The target is the bacterial toxin CcdB.

Target sequence: MAQFDVYENTDQVSRTSVPYLMDVQADLLNKLTTRVVVPLVTVAAMGHSIRPLNPQFEVKGTNVIMSTAELSGVHVRELGAKVGTLKDSRAEIVAALDFLFLGF

Starting minibinder sequence: SASEKEIEERKQRTLKTTIEVRQLKTAMLEEELKRDDELSDEEKEAERKKLAENNEKTMKIVLDDLAN

Predicted structure:
């Protein structure tokens, strides 16, 4: 498990709107049984975008928006299969987190 | 309509979280300044003003973008 790894959402109720979860937890904390994740929401289900807060990415051919304000803690056993990583987009992801916590 | 409800609920969660973080940061600054005995009252007021301006700018961006 590494920071910015992307997992399938296994929750059958939400997975159509939220196909993926992105791990934003620092690698230093990899021994914890929980991860801090951010939902990656389809463009249609998101319906809005706040400029630095909600960057858009492509995962497995699907355009998704990082819904940063909906970050949450999950147990590692709730994570689905790893489908990729967004570590090459680190600058945009960190900027979104910085906007949420530190402001403009 | 159900899709529109989901979008609106997500906007409200985003708005709520951003407001709560700004309120938390304000409370944390006030506790820090209350315990600080190195800064003058004038310097403490400058810190409060700086955070208030940051909060205002942050929430303006959020509210403007959510209005679309």
């Amino acid at each position: 498990m590494a920071q910015f790894d992307v997992y399938e959402n296994t929750d059958q109720v939400s997975r159509t709107s939220v196909p993926y979860l992105m791990d934003v937890q620092a690698d230093l904390l990899n021994k914890l049984t929980t991860r801090v994740v951010v939902p990656l929401v389809t463009v249609a289900a998101m319906g809005h975008s706040i400029r630095p807060l909600n960057p858009q990415f492509e995962v497995k051919g699907t355009n998704v928006i990082m819904s940063t304000a909906e970050l949450s803690g999950v147990h590692v056993r709730e994570l689905g299969a790893k489908v990729g990583t967004l570590k090459d987009s680190r600058a945009e992801i960190v900027a979104a987190l910085d906007f949420l916590f530190l402001g403009f | 309509s159900a899709s529109e409800k989901e979008i609106e609920e997500r906007k409200q969660r985003t708005l709520k979280t951003t407001i709560e973080v700004r309120q938390l940061k304000t409370a944390m600054l006030e506790e820090e300044l209350k315990r600080d005995d190195e800064l003058s009252d004038e310097e403490k007021e400058a810190e409060r003003k700086k955070l208030a301006e940051n909060n205002e700018k942050t929430m303006k961006i959020v509210l403007d973008d959510l209005a679309n």

None of these binders was made or assayed, so every structure and outcome described here is a computed prediction.

The first step was T14Y, in the binder's first helix, where the threonine rested against Ala69 of the target. Predicted binding was sharply reduced, and the starting design remained the running best. The variant could not be placed reliably on the target. A tyrosine ring was probably too large for a site where the helix lay so close to the target.

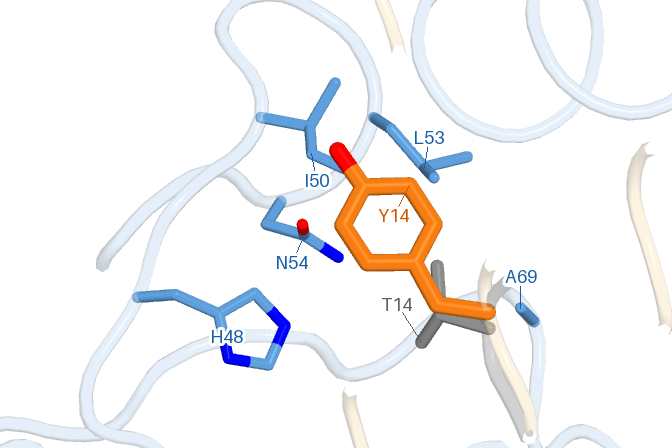
T14Y laid onto the earlier design's pose, with the old side chain in gray, the new one in orange, and target residues His48, Ile50, Leu53, Asn54 and Ala69 in blue. Only one of the repeated predictions is pictured each time, with dashes for its possible hydrogen bonds; only those that persist from model to model count as bonds in the text.

Step 2, E6F/T58I, altered both helices. Binder Glu6 had hydrogen-bonded to target Ser17, while binder Thr58 lay against target Phe99 and Gly103 and hydrogen-bonded to the backbone of Phe104. The pair ranked far lower and was dropped. No dependable binding pose emerged. Each edit replaced a hydrogen-bonding side chain with a larger, nonpolar one, so either or both could have been responsible.

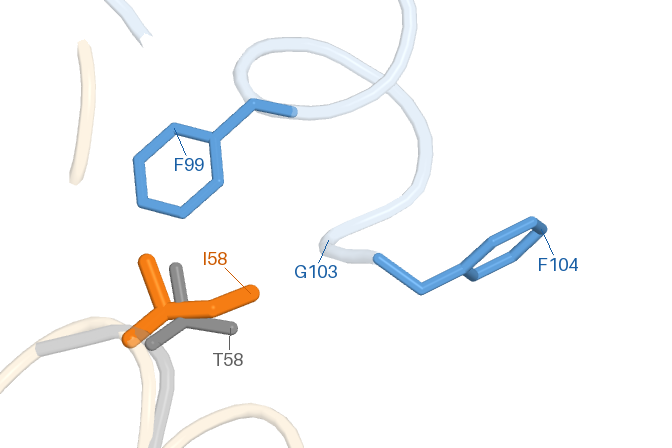
The T58I edit beside target residues Phe99, Gly103 and Phe104.

Step 3, E6N/V62L, again changed the partner of target Ser17, and also lengthened a second-helix valine that touched target Phe99. This variant underperformed badly in silico and was discarded. Its position on the target was also uncertain. The shorter asparagine may have fallen short of the serine, or leucine may have crowded the phenylalanine, but the effects could not be separated.

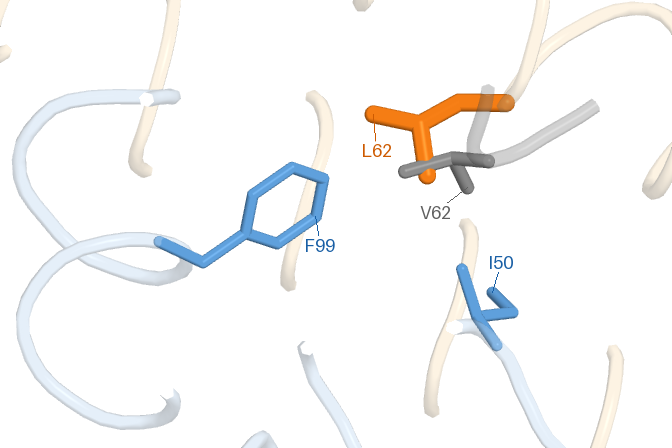
The V62L edit with target residues Ile50 and Phe99.

Step 4 was K25R, at a first-helix lysine that only grazed target Phe101 and Leu102. The modelled interface improved, and this variant became the running best. The arginine settled against target Leu102 and hydrogen-bonded to its backbone. Since the positive charge was unchanged, the gain probably came from arginine's longer reach and its flat guanidinium group, a good donor to backbone carbonyls.

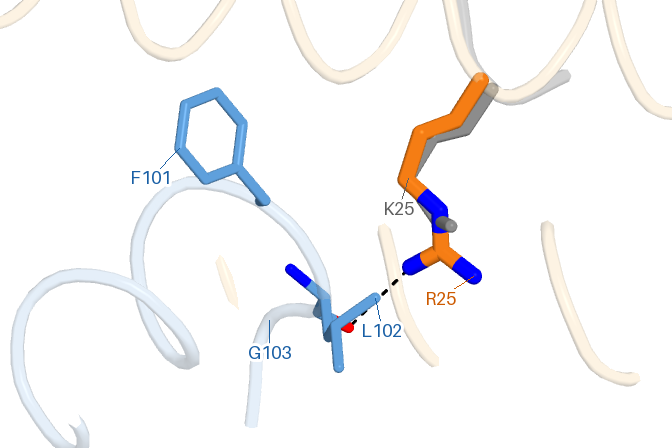
K25R alongside Phe101, Leu102 and Gly103 of the target.

Step 5 combined two first-helix edits, T17R/R25K. Binder Thr17 had touched target Ala69 and hydrogen-bonded to its backbone, and binder Arg25 had done likewise with target Leu102. Predicted binding was essentially unchanged, and neither edit was kept. The new Arg17 preserved the threonine's contacts and added a hydrogen bond to the backbone of target Leu71, while the restored lysine leaned on target Phe101 without a backbone bond. Because R25K undid the preceding gain, T17R plausibly made up the difference.

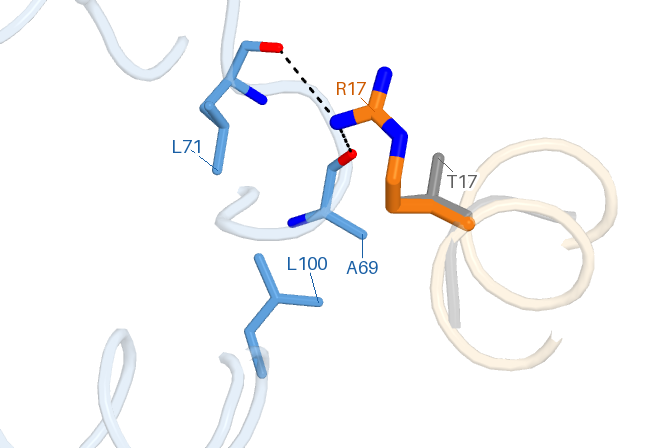
T17R among target residues Ala69, Leu71 and Leu100.

In step 6, R25Y replaced the arginine that lay against target Leu102 and bonded to its backbone. The edit was predicted to be severely damaging, so arginine stayed. Tyrosine still touched the leucine but made no hydrogen bond to it, and binder Arg22 shifted a backbone bond from target Leu100 to Leu102. The site seemed to prefer a flexible, positively charged donor, which would fit both lysine and arginine doing better than tyrosine.

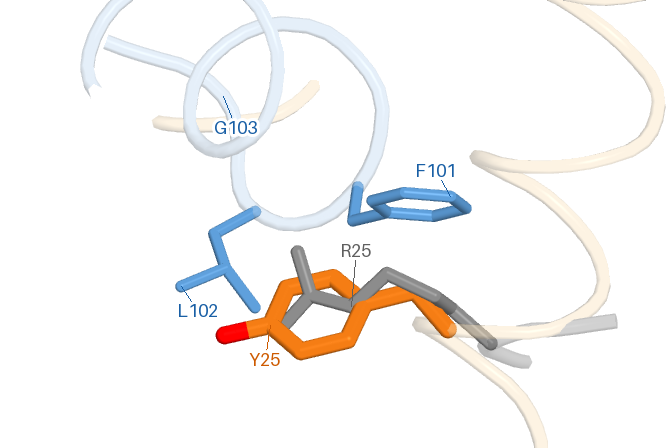
R25Y next to target Phe101, Leu102 and Gly103.

Step 7, L66I, concerned a leucine near the end of the second helix that nestled against target His48 and Ile50. The variant ranked lower and was set aside. Isoleucine held no lasting contact with the target. The two side chains are the same size, but isoleucine branches closer to the backbone, which probably drew its bulk away from the surface that leucine had reached.

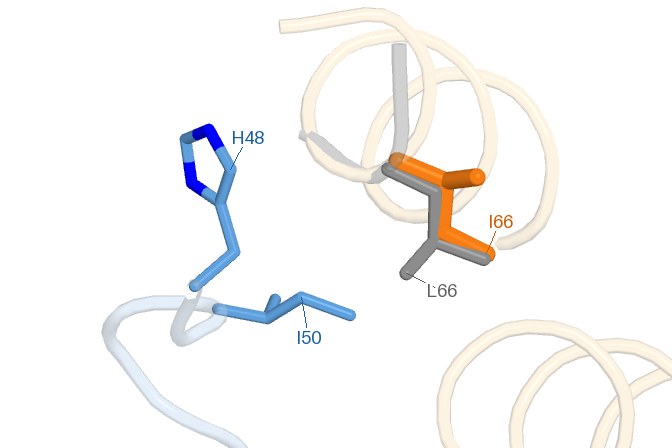
L66I with His48 and Ile50 of the target.

Step 8 introduced T18Y in the first helix, where threonine made only glancing contact with target Leu100. The modelled interface deteriorated, and the running best stood. The ring did lie against target Phe99 and Leu100, and binder Arg22 gained a bond to the backbone of target Leu102. However, binder Lys11 left target His48, and binder Asn54 and Thr58 lost their hydrogen bonds to the backbone of target Phe104. Making room for the ring apparently cost more elsewhere than it gained locally.

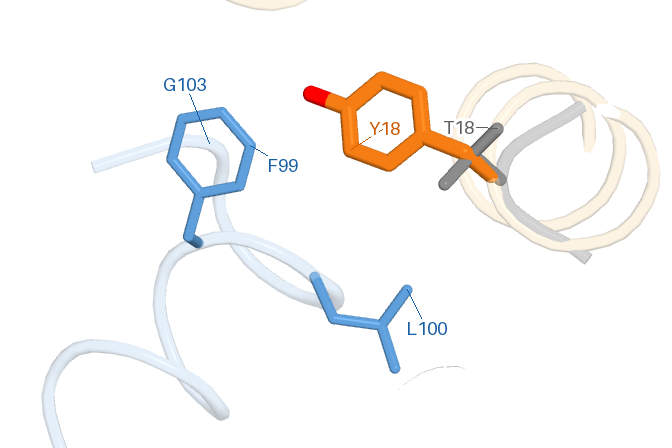
T18Y near target residues Phe99, Leu100 and Gly103.

Step 9, D64E, lengthened an acidic second-helix residue that had no persistent partner on the target. It was predicted to be tolerated, without benefit, and was not adopted. Glutamate found no partner either, so keeping the same charge outside the interface presumably changed little.

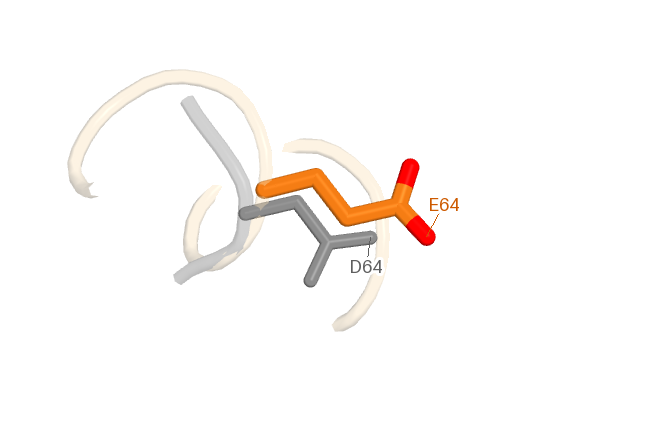
D64E, with no target residue near enough to be drawn.

In step 10, D65G removed the neighbouring side chain, an aspartate that rested on target Ile50. Predicted binding was improved, and the edit joined K25R in the running best. Glycine only brushed target His48 and Ile50, so new contacts did not readily explain the gain. It may have relieved crowding, or spared the cost of holding a charge against a hydrophobic residue. Glycine usually destabilizes helices, but that penalty tends to be smaller near the end of a chain.

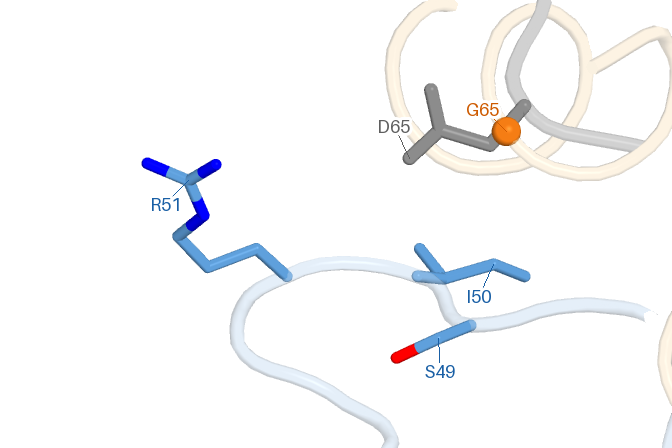
D65G beside target Ser49, Ile50 and Arg51.

Step 11 was R22N, at a first-helix arginine that hydrogen-bonded to the backbone of target Leu100 and Phe101. It underperformed the running best in silico and was not kept. Asparagine made no stable target contact, and binder Thr58 lost its bond to target Phe104, although binder Arg25 picked up a bond to the backbone of target Leu102. The amide was most likely too short to span the gap.

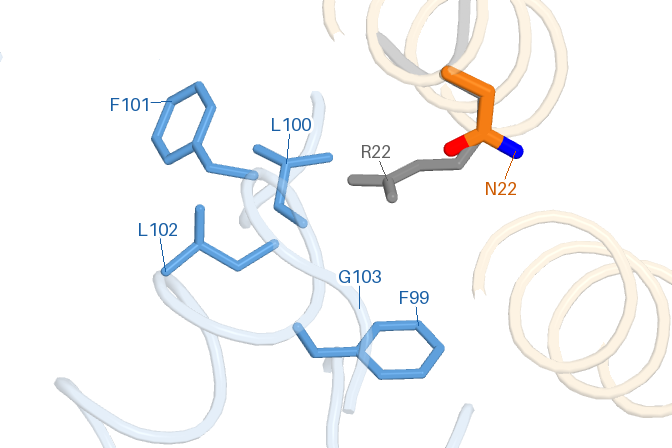
R22N with the target stretch from Phe99 to Gly103.

Step 12, E6D/R10K, made two charge-preserving edits in the first helix. Binder Glu6 had bonded to target Ser17, while binder Arg10 lay across target Val41, Met46 and Glu70, forming a salt bridge with the last. The modelled interface deteriorated greatly, and both edits were rejected. Aspartate lost hold of the serine. Lysine kept the salt bridge and the valine and methionine contacts, but no longer fitted snugly against the glutamate. New contacts of binder Arg13 with target Glu70 and of binder Thr14 with target His48 did not compensate. Length and shape therefore seemed to matter beyond charge, at one position or both.

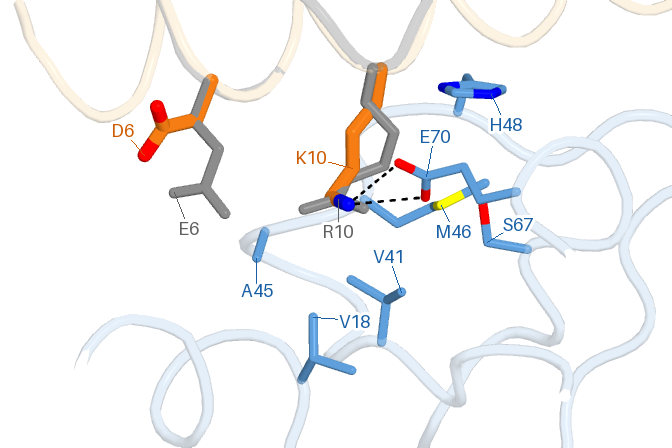
E6D and R10K with target residues including Val18, Val41, Met46 and Glu70.

Step 13, R22K, returned to the arginine that bonded to the backbone of target Leu100 and Phe101. Predicted binding was reduced, and arginine was retained. Like asparagine, lysine failed to engage the target steadily, and again binder Arg25 gained a backbone bond to target Leu102 as binder Thr58 lost its bond to target Phe104. Together, the two edits suggested that this site needed the reach and hydrogen-bonding geometry of guanidinium, which a positive charge alone could not supply.

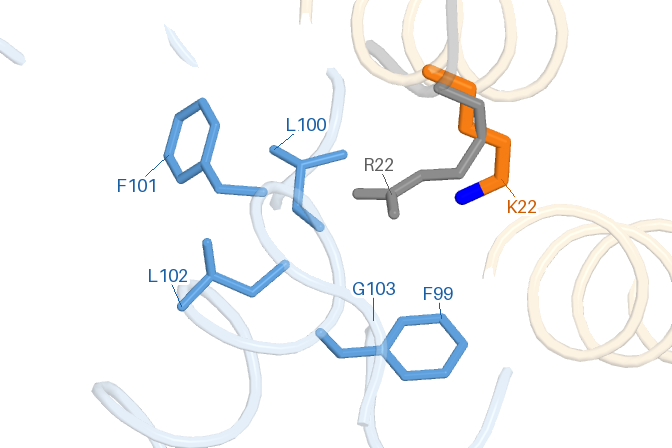
R22K with target residues Phe99 through Gly103.

Step 14 placed D36S in a binder loop, where the aspartate had no regular contact with the target. The variant ranked about level with the running best and did not replace it. Serine also stayed out of the interface. Binder Arg25 gained a hydrogen bond to the backbone of target Phe101, with no evident benefit.

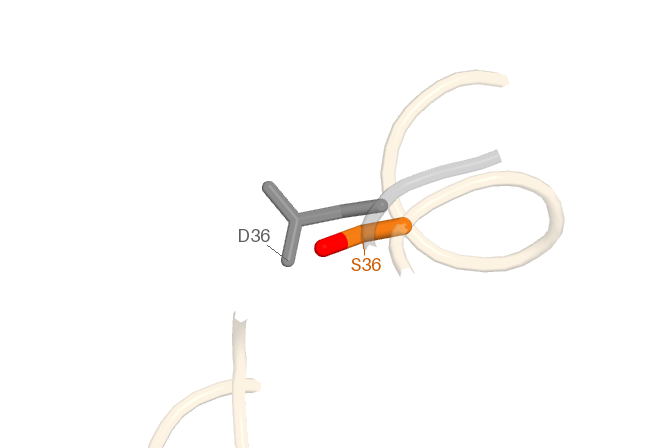
D36S, with no target residue within drawing distance.

In step 15, G65K put a long, charged side chain where glycine had skimmed target His48 and Ile50. The design ranked far lower, so glycine stayed. Lysine pressed against target Ser49 and Ile50, showing that added contact need not help. Since glycine outperformed both an acidic and a basic residue in silico, this spot probably disfavored bulk, charge or both.

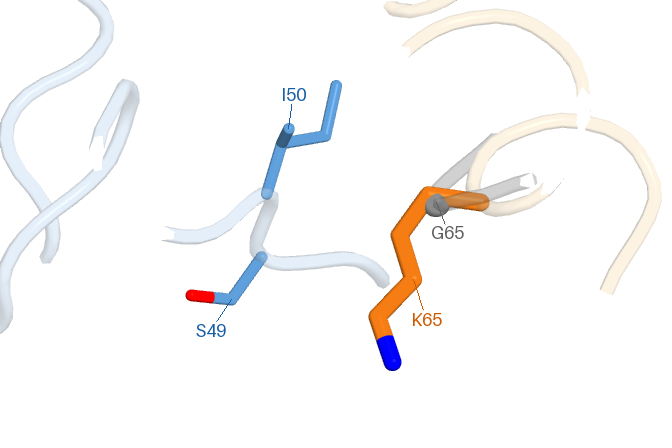
G65K next to Ser49 and Ile50 of the target.

Step 16, S3L/D36S, paired an edit at the start of the first helix with the earlier loop edit. Neither original residue had a settled contact with the target. The pair was predicted to be advantageous, and both edits entered the running best. The leucine reached target Ala45, while the loop serine remained unengaged. As D36S alone had been neutral, S3L was the likely source of the gain, presumably by extending hydrophobic contact at the rim of the interface.

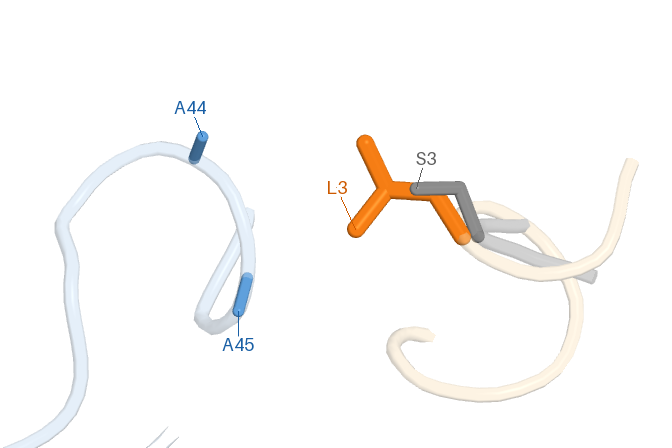
S3L beside target Ala44 and Ala45.

Step 17, Q23K, added a positive charge at a first-helix position with no sustained target contact. Predicted binding was about the same, and the edit was left out. Lysine did not engage the target either. Successive helical residues point roughly 100 degrees apart, which may explain why this position was indifferent although binder Arg22, beside it, was sensitive.

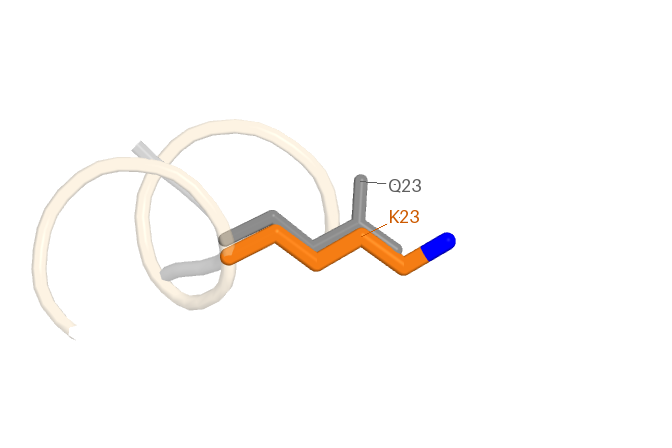
Q23K, with no target residue close enough to appear.

Step 18, T18V/T58V, exchanged two threonine hydroxyls for methyl groups. Binder Thr18 had lightly touched target Leu53 and Leu100, and binder Thr58 had met target Phe99 and Gly103 while bonding to the backbone of Phe104. The pair was predicted to be tolerated but was not carried forward. Binder Val18 just reached target Leu100, and binder Val58 lay against target Phe99, Gly103 and Phe104 without the hydrogen bond. Binder Arg22 also lost its backbone bonds to target Leu100 and Phe101. Nonpolar contact from similarly shaped side chains may have offset these losses, so the bonds did not appear indispensable in every setting.

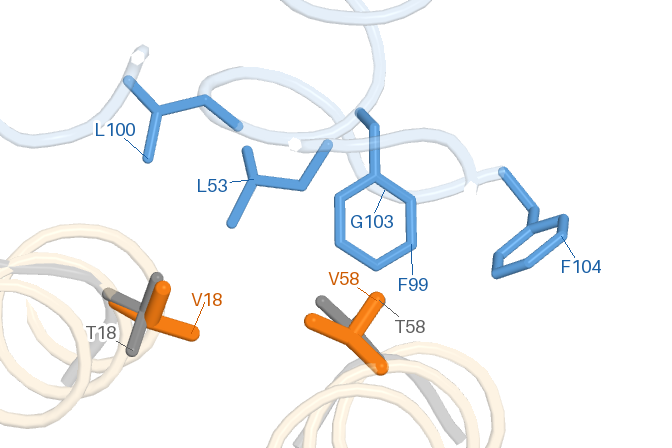
T18V and T58V with target Leu53, Phe99, Leu100, Gly103 and Phe104.

Step 19 was L63K, at a second-helix leucine that did not consistently touch the target. The variant ranked neither clearly higher nor lower, and the running best was retained. Lysine likewise stayed clear, suggesting a position exposed enough to accept either a hydrophobic or a charged side chain.

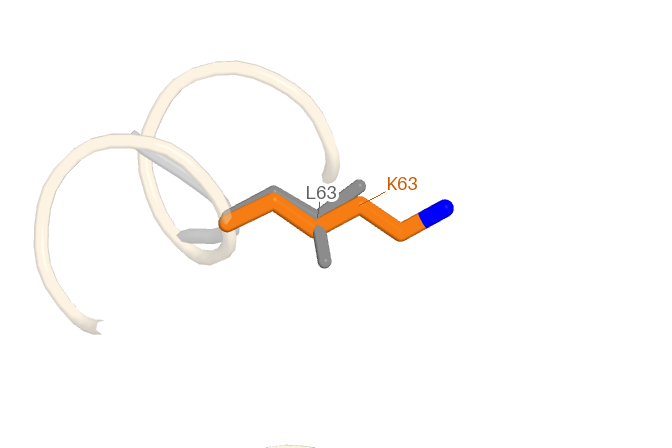
L63K, with no target residue near enough to be shown.

The best design overall came from step 16 and carried S3L/K25R/D36S/D65G. It ranked far higher than the starting design, and its interface was predicted with confidence.

Final sequence: SALEKEIEERKQRTLKTTIEVRQLRTAMLEEELKRSDELSDEEKEAERKKLAENNEKTMKIVLDGLAN

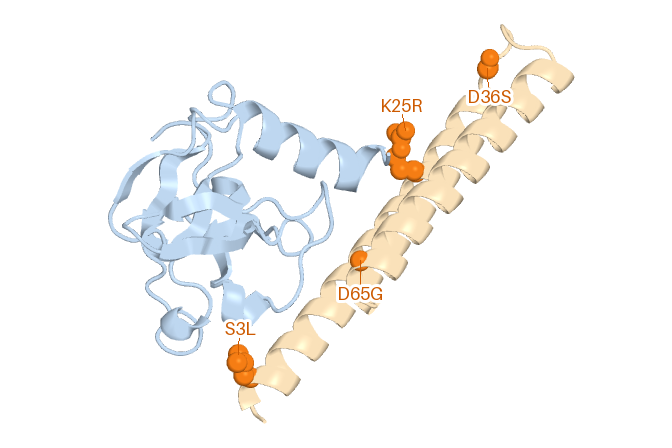
The whole final complex, with the target in pale blue, the binder in pale orange, and the side chains that differ from the start as orange spheres.

Taken together, the predictions favored a binder whose first helix combined hydrophobic contact with long polar side chains. Leucine at binder position 3 covered target Ala45, binder Glu6 reached target Ser17, and binder Ile7 and Lys11 lay along target Met46 to His48. Binder Arg10 and Arg13 formed salt bridges with target Glu70. Threonines at binder positions 14 and 17 fitted against target Ala69, though position 17 also accepted arginine. Farther along, binder Val21 met target Phe101, and arginine was preferred at binder positions 22 and 25, facing target Leu100 to Leu102.

On the second helix, the predictions favored largely nonpolar contact with target Phe99 and Phe104, supplied by binder Lys57, Thr58, Ile61 and Val62, with binder Asn54 bonding to the nearby target backbone. Beside target His48 and Ile50, they preferred glycine at binder position 65 and leucine at 66. They argued against tyrosine at binder positions 14, 18 and 25, charged side chains at 65, isoleucine at 66 and shorter replacements for Arg22. Every pair of edits that altered binder Glu6 also ranked far lower, although that residue's own share was never isolated. The edits at binder positions 23, 36, 63 and 64, outside the interface, made little predicted difference, whereas within it even a conservative exchange could be costly.